A glutamate near the end of a helix marks this site on the target, a DUF3168 domain-containing protein from Brachybacterium. The binder is a nanobody. All structures and outcomes here are computed, with nothing measured in a lab.

Target sequence: MGFANAQGLVNAHLSEATGLRCVTTIPTTRPDRFVRTIRTGGFLANGVTDVARLTFECWAKSKIDAQADAQQVRAAMLALRGVTLSGVKVHRVEEISAPMDSPDSDSSTPRYVLTHEVYLRGTHRKGQ

Starting nanobody: EVQLVESGGGLVQAGGSLRLSCVASGITIRDNTMAWYRQPPGNERDWVATIRKRVKIYADSVKGRFTVSRDNAKNTLYLQMNSLEPEDTATYYCWDRKDDIWGQGTLVTVSS

This is the structural model for those sequences.
């Protein structure tokens, strides 16, 4: 039983759905406006379902833009219910935390943060 | 030069419908991410809807009532607004994410 890279799959979906610059690693030169997808936890359910906890950081030059971007990410995540991403079906999406005003502590850069759990069924891999 | 021009706003009774248009020039909207935002009187600008390729996403407050679409041949973005409520009263703007360009806005007033 093989499990997909939930962080990467969801990051690609967000990029496609929102048009925002979505990354899993912040580039050396930090963009002014972007979304960072972070796997912050999760668990394996029933031996067959990966429950990936994903946190999204929405960075922008203003609180208004960061909040608007977080709402777009939230809408795109709710739209994943029942969708197949690169052959992997997303069975369930659970909102753990709605967008929260959470500026970067070091730079005070505006940022909203939200968290969802996505339920991905494992896939059989051909051993051959 | 990139320019976005909104139209279609006006006064409408609660429960009514309006269709807003945003005509683009200087860009081709086909492959761009386009969005609608609104600014209620005396309040900050709120995101309404985004369209990218075939994907459409909506703010919770408008989902099921509003539909974003585009006509690539006319280079025009649309927002169909149904079941309008007084809380939908705002100036509506279209936005081109690629160039970070806004239109001048069109006022929608929804009366009880």
């Amino acid at each position: 039983m093989g499990f997909a890279n939930a962080q990467g799959l969801v990051n690609a979906h967000l990029s496609e759905a929102t048009g925002l610059r979505c990354v899993t690693t912040i580039p050396t030169t930090r963009p002014d406006r972007f979304v960072r997808t972070i796997r912050t936890g999760g668990f394996l359910a029933n031996g067959v379902t990966d429950v990936a906890r994903l946190t999204f950081e929405c960075w922008a030059k203003s609180k208004i833009d960061a909040q608007a971007d977080a709402q777009q990410v939230r809408a795109a995540m709710l739209a994943l219910r029942g969708v197949t991403l690169s052959g992997v079906k997303v069975h369930r999406v659970e909102e753990i935390s709605a967008p929260m005003d959470s500026p970067d502590s070091d730079s005070s850069t505006p940022r909203y943060v939200l968290t969802h759990e996505v339920y991905l069924r494992g896939t059989h891999r051909k051993g051959q | 030069e990139v320019q976005l021009v909104e139209s279609g706003g006006g006064l409408v009774q609660a429960g009514g419908s309006l269709r807003l248009s945003c005509v683009a020039s200087g860009i081709t909207i086909r492959d761009n991410t386009m969005a609608w935002y609104r600014q209620p009187p005396g309040n900050e600008r709120d995101w309404v809807a985004t369209i990218r390729k075939r994907v459409k996403i909506y703010a919770d407050s408008v989902k099921g009532r509003f539909t974003v679409s585009r006509d690539n041949a006319k280079n025009t973005l649309y927002l169909q607004m149904n079941s309008l409520e007084p809380e939908d009263t705002a100036t509506y703007y279209c936005w081109d994410r690629k160039d970070d360009i806004w239109g001048q806005g069109t006022l929608v007033t929804v009366s009880s």

Numbering is sequential along each chain, not by an antibody scheme. Initially, the binder's CDR2 loop meets that glutamate, target E16, while its framework lies along the helix bearing target Q72.

## Variant 1

Problem: What does V55->F do in CDR2?

Solution: It is predicted to stabilize the complex greatly, and becomes the baseline. Valine touches only target A17, whereas phenylalanine also covers E16, probably burying more helix surface. Elsewhere, binder R52 gains contact with target G19, and binder Y37 loses its hydrogen bond to target Q72.

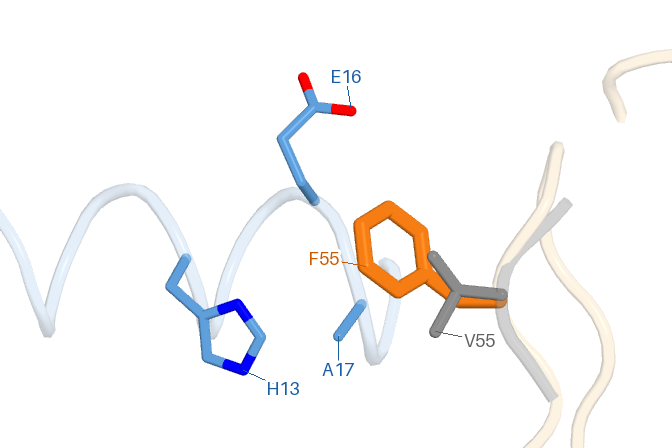
V55->F, old side chain gray and new orange, with target H13, E16 and A17 in blue. Throughout, dashed lines are the polar contacts of just the one model drawn; the text counts only contacts that most of the models share.

## Variant 2

Problem: What follows from T50->Q, R52->Y and Y58->F in CDR2, with R97->W in CDR3?

Solution: The modelled interaction gets far weaker. Binder T50 and R97 hydrogen-bond to target Q72 in the baseline, and binder R52 pairs with target E16. Losing these polar links may matter, but the variant has no reliable placement to inspect.

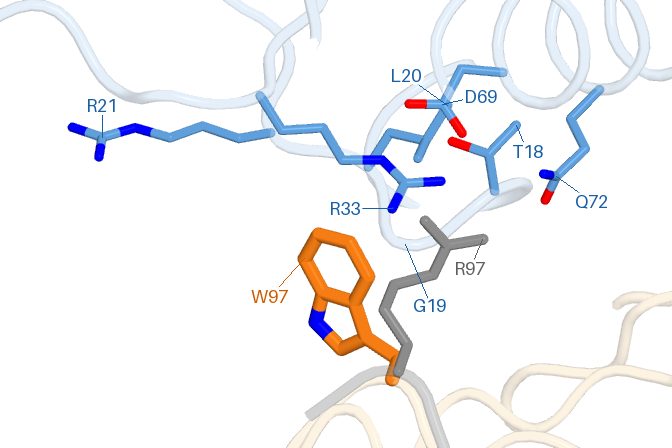
R97->W overlaid on the earlier pose, near target L20, R33 and Q72.

## Variant 3

Problem: How does R52->Q fare alone?

Solution: It gives a poorer predicted binder. Arginine packs against target E16, forms a salt bridge with it and hydrogen-bonds to its backbone. Glutamine touches only target A17 and G19, and binder K53 loses its salt bridge too. Letting go of the glutamate is the likely cost.

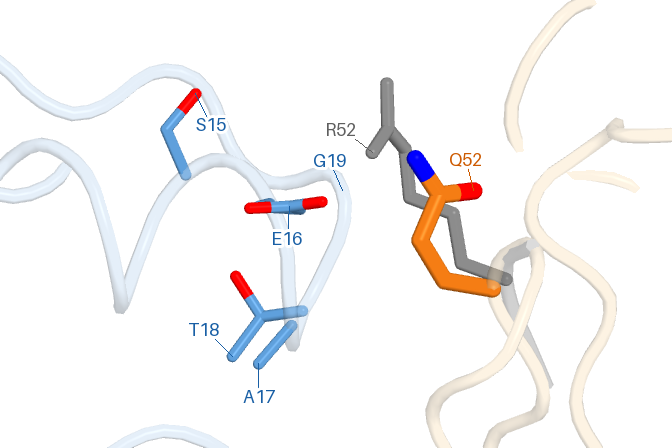
R52->Q beside target E16, A17 and G19.

## Variant 4

Problem: What happens with F55->G?

Solution: This is predicted to be very harmful, and no dependable pose emerges. Glycine has no side chain to cover target E16 and A17, and may also loosen CDR2.

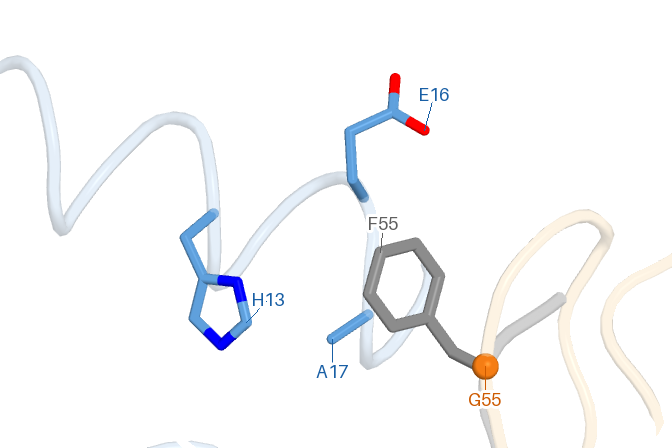
F55->G overlaid on the earlier pose, near target H13, E16 and A17.

## Variant 5

Problem: How do R52->M, F55->Y, I57->S and R97->D act together?

Solution: They are predicted to destabilize the complex severely, leaving its geometry uncertain. Methionine cannot form a salt bridge with target E16, serine offers less surface than isoleucine to target T18 and Q72, and aspartate reverses a CDR3 charge. Any of these could contribute.

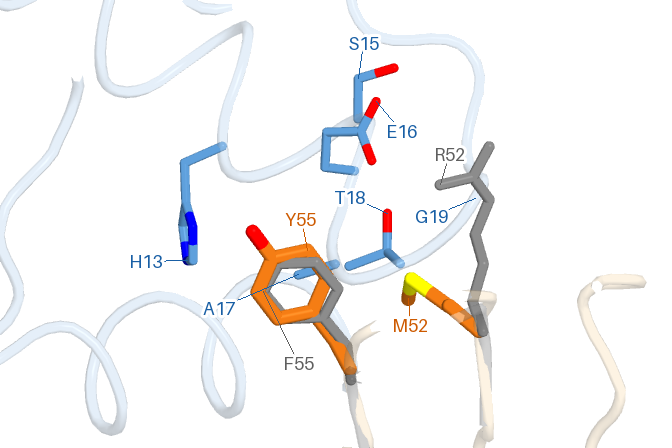
R52->M and F55->Y overlaid on the earlier pose, near target E16 and A17.

## Variant 6

Problem: What is the effect of R52->H?

Solution: It is predicted to be harmless, with no clear gain, so the baseline stays. Histidine gives up arginine's salt bridge and hydrogen bond but rests against target E16, T18 and G19. Compared with glutamine, this suggests that staying against the glutamate matters more here than charge.

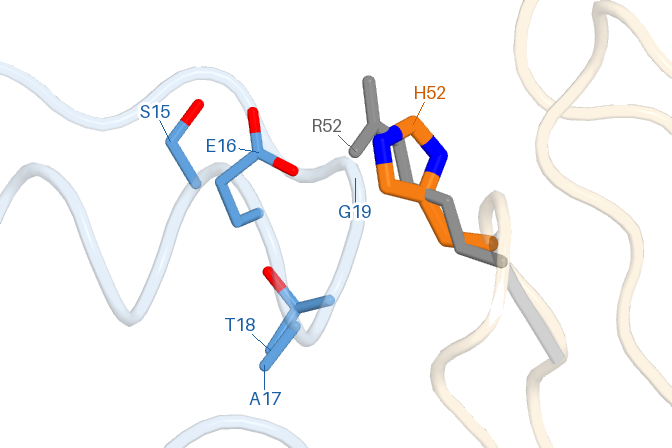
R52->H beside target E16, T18 and G19.

## Variant 7

Problem: What comes of T33->V in CDR1, with K53->Y, F55->M and R97->S?

Solution: The result is a far poorer predicted binder that cannot be placed reliably. It removes the lysine paired with target E16, the ring over target A17 and the arginine reaching target Q72. The threonine only grazes the target, but individual effects cannot be separated.

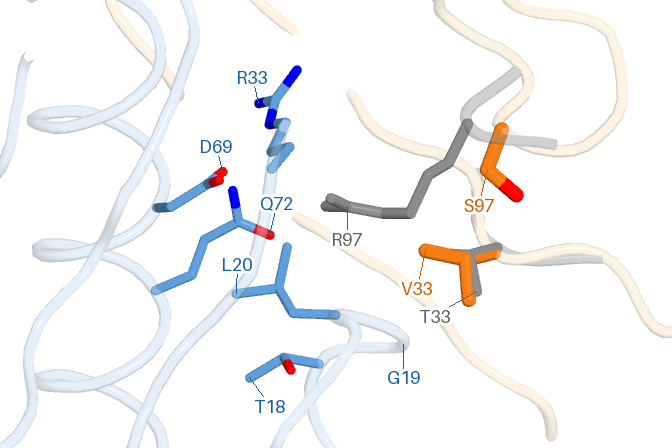
R97->S and T33->V overlaid on the earlier pose, near target G19, L20 and Q72.

## Variant 8

Problem: What does Y58->F do alone?

Solution: The modelled interaction is about unchanged, and the mutation is not kept. Either ring merely brushes target A75, so the hydroxyl seems dispensable. Binder I57 loses contact with target T18 at no evident cost.

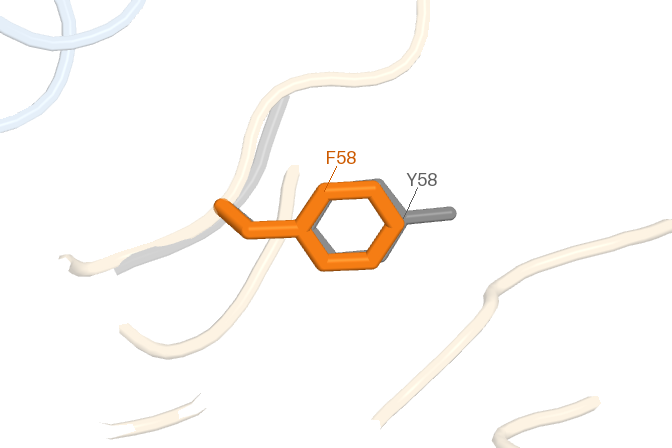
Y58->F, with no target residue close enough to draw.

## Variant 9

Problem: How does the complex respond to R97->V?

Solution: The modelled interaction gets much weaker, with no trustworthy pose. Arginine lies against target L20 and hydrogen-bonds to Q72, despite the nearby positive charge of target R33. Short, nonpolar valine presumably cannot replace that reach and bonding.

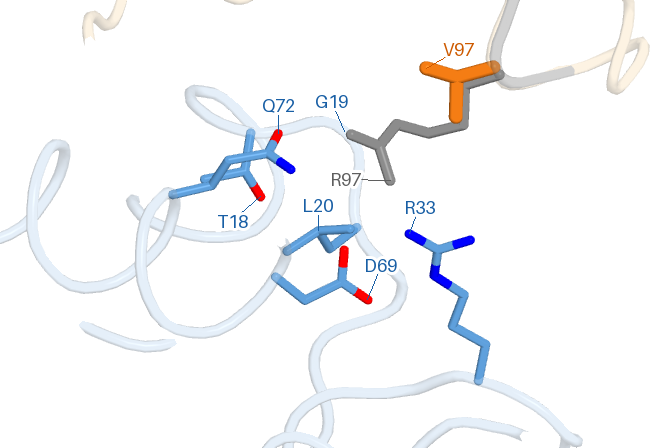
R97->V overlaid on the earlier pose, near target L20, R33 and Q72.

## Variant 10

Problem: What results from N32->H, R52->H, I57->L and D99->T?

Solution: This is a better predicted binder, and all four mutations enter the baseline. Histidine 52 keeps the hydrogen bond to the backbone of target E16, while binder R54 gains a salt bridge to that residue. Leucine retains target T18 and trades Q72 for A75 and A76, plausibly a good nonpolar match. Binder positions 32 (CDR1) and 99 (CDR3) make no lasting contact. No single mutation can take the credit.

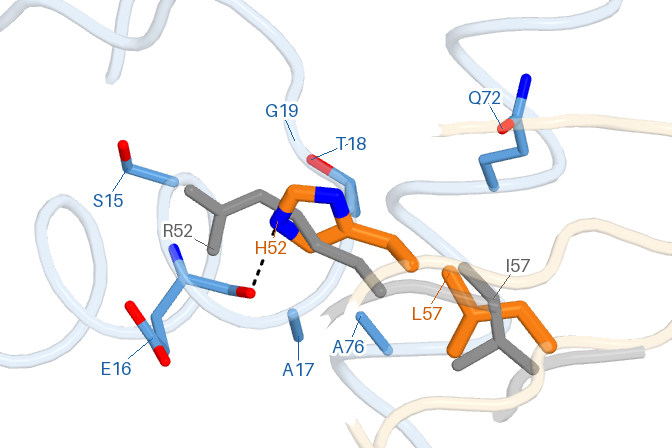
R52->H and I57->L beside target E16, T18, Q72 and A76.

## Variant 11

Problem: Where does L57->Y lead?

Solution: It is predicted to destabilize the complex. Tyrosine keeps leucine's partners, adds target A17 and Q72, and hydrogen-bonds to the A17 backbone, while binder R54 loses its salt bridge. The contacts do not clearly explain the decline, though the ring may be too bulky.

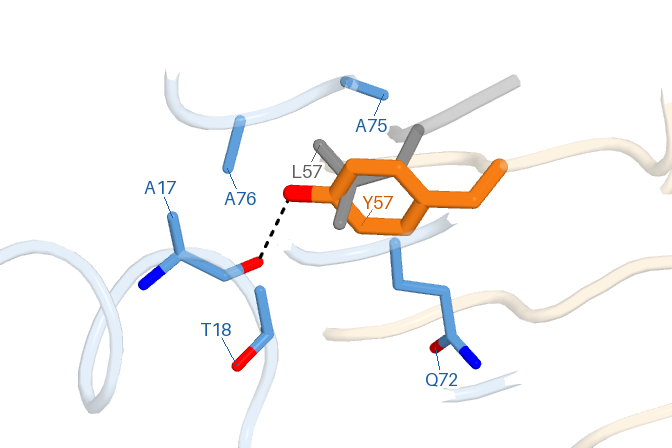
L57->Y among target A17, T18, Q72, A75 and A76.

## Variant 12

Problem: What does T33->A do in CDR1?

Solution: It is predicted to be helpful and joins the baseline. Threonine skims target T18, whereas alanine settles against G19. Binder H52 and K53 gain packing on target E16, and H52 hydrogen-bonds to the backbone of target G19. Binder R54 loses its salt bridge and R97 its backbone hydrogen bonds. The smaller side chain may let the target's loop seat more snugly.

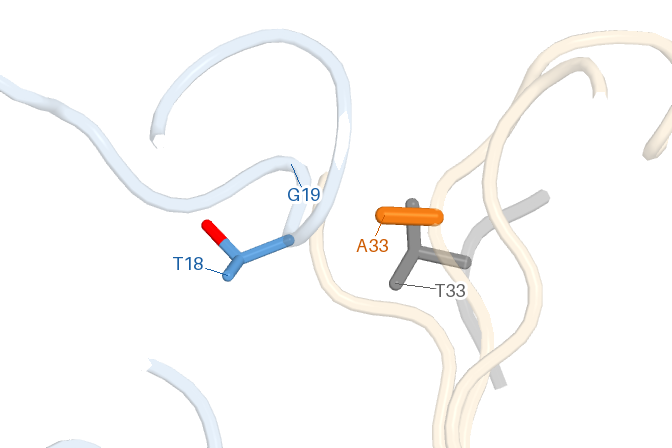
T33->A beside target T18 and G19.

## Variant 13

Problem: How do A33->P, T50->I, L57->I and Y58->I fare together?

Solution: They are predicted to be very harmful, and the binder's placement becomes uncertain. Isoleucine cannot reproduce threonine's hydrogen bond to target Q72, and proline may distort CDR1 beside target G19, but neither cause is isolated.

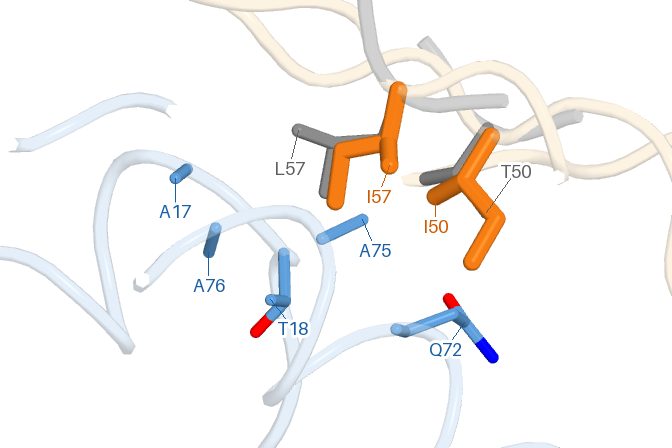
L57->I and T50->I overlaid on the earlier pose, near target T18, Q72 and A75.

## Variant 14

Problem: What happens with F55->Y alone?

Solution: It is predicted to be harmless, and the baseline keeps phenylalanine. Both rings cover target H13, E16 and A17, suggesting that the aromatic surface does the work.

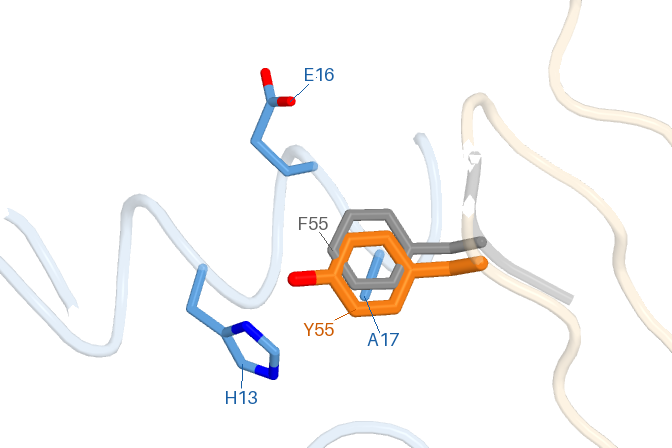
F55->Y beside target H13, E16 and A17.

## Variant 15

Problem: What follows from T50->Q, F55->Y and L57->Y, with W95->D in CDR3?

Solution: The modelled interaction gets far weaker. Glutamine touches target T18 and Q72 without threonine's hydrogen bond, and aspartate loses tryptophan's contact with target R33. These losses may add to the cost that L57->Y shows alone.

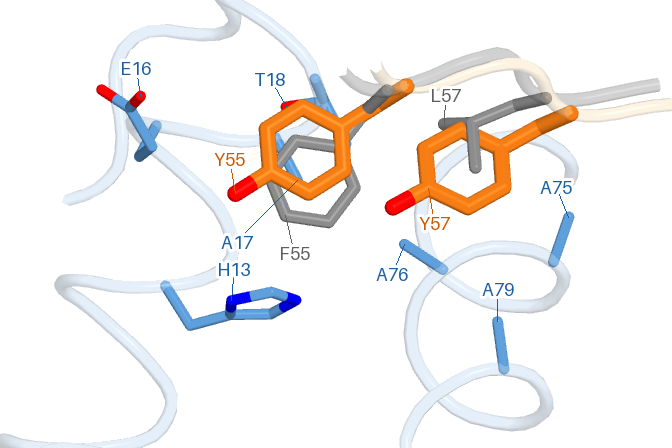
L57->Y and F55->Y near target H13, A17, A75 and A79.

## Variant 16

Problem: What is the effect of L57->D?

Solution: It is predicted to destabilize the complex greatly. The binder adopts a different pose, with aspartate touching target V23 and hydrogen-bonding to T24. Leucine's patch of target T18, A75 and A76 probably disfavors a buried charge.

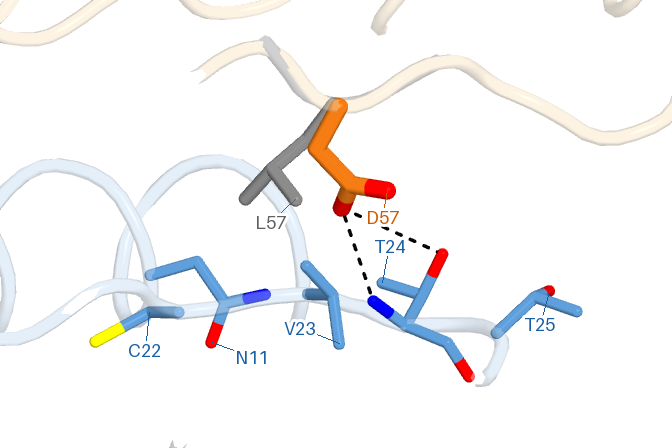
L57->D with the old binder overlaid on the new pose, near target V23 and T24.

## Variant 17

Problem: How do H52->Y, F55->Y, Y58->I and W95->L act together?

Solution: They make a poorer predicted binder. Tyrosine 52 still touches target E16 and G19 but lacks histidine's hydrogen bonds to their backbone, and leucine loses tryptophan's contact with target R33. Either might matter. Tyrosine 55 trades target E16 for A79, while position 58 stays peripheral.

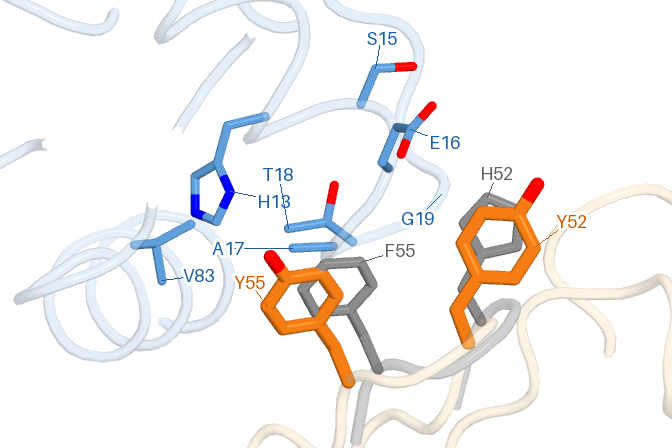
H52->Y and F55->Y near target H13, E16, A17 and G19.

## What this target wants

The best design is variant 12, a far better predicted binder than the start, with a confidently modelled interface. It carries N32->H, T33->A, R52->H, V55->F, I57->L and D99->T.

Final sequence: EVQLVESGGGLVQAGGSLRLSCVASGITIRDHAMAWYRQPPGNERDWVATIHKRFKLYADSVKGRFTVSRDNAKNTLYLQMNSLEPEDTATYYCWDRKTDIWGQGTLVTVSS

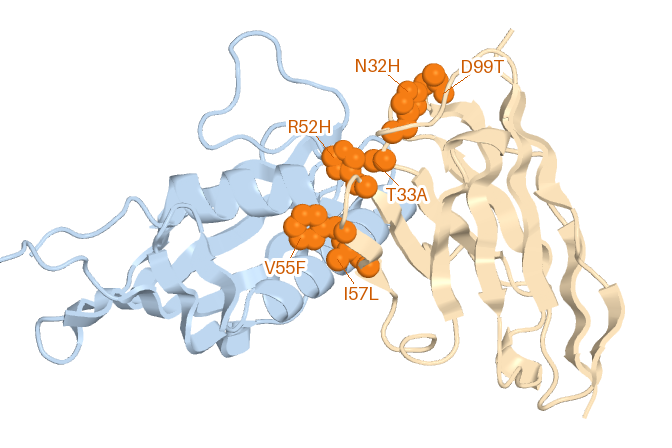
The final complex, target pale blue and binder pale orange, with side chains that differ from the start as orange spheres.

The predictions favor a CDR2 fitted around target E16: phenylalanine or tyrosine at binder position 55, and histidine or arginine at 52. They also favor a medium aliphatic side chain at 57, a small one at 33 against target G19, and arginine over valine at 97.

Binder T50, K53 and W95 look worth keeping, although they change only alongside other mutations. The framework contacts from binder Y37, E44, W47 and D60 remain untested.

The predictions argue against glycine at 55, glutamine at 52, and tyrosine or aspartate at 57. Replacing several contacting residues at once usually weakens the modelled interaction, and extra contacts alone do not ensure a stronger one.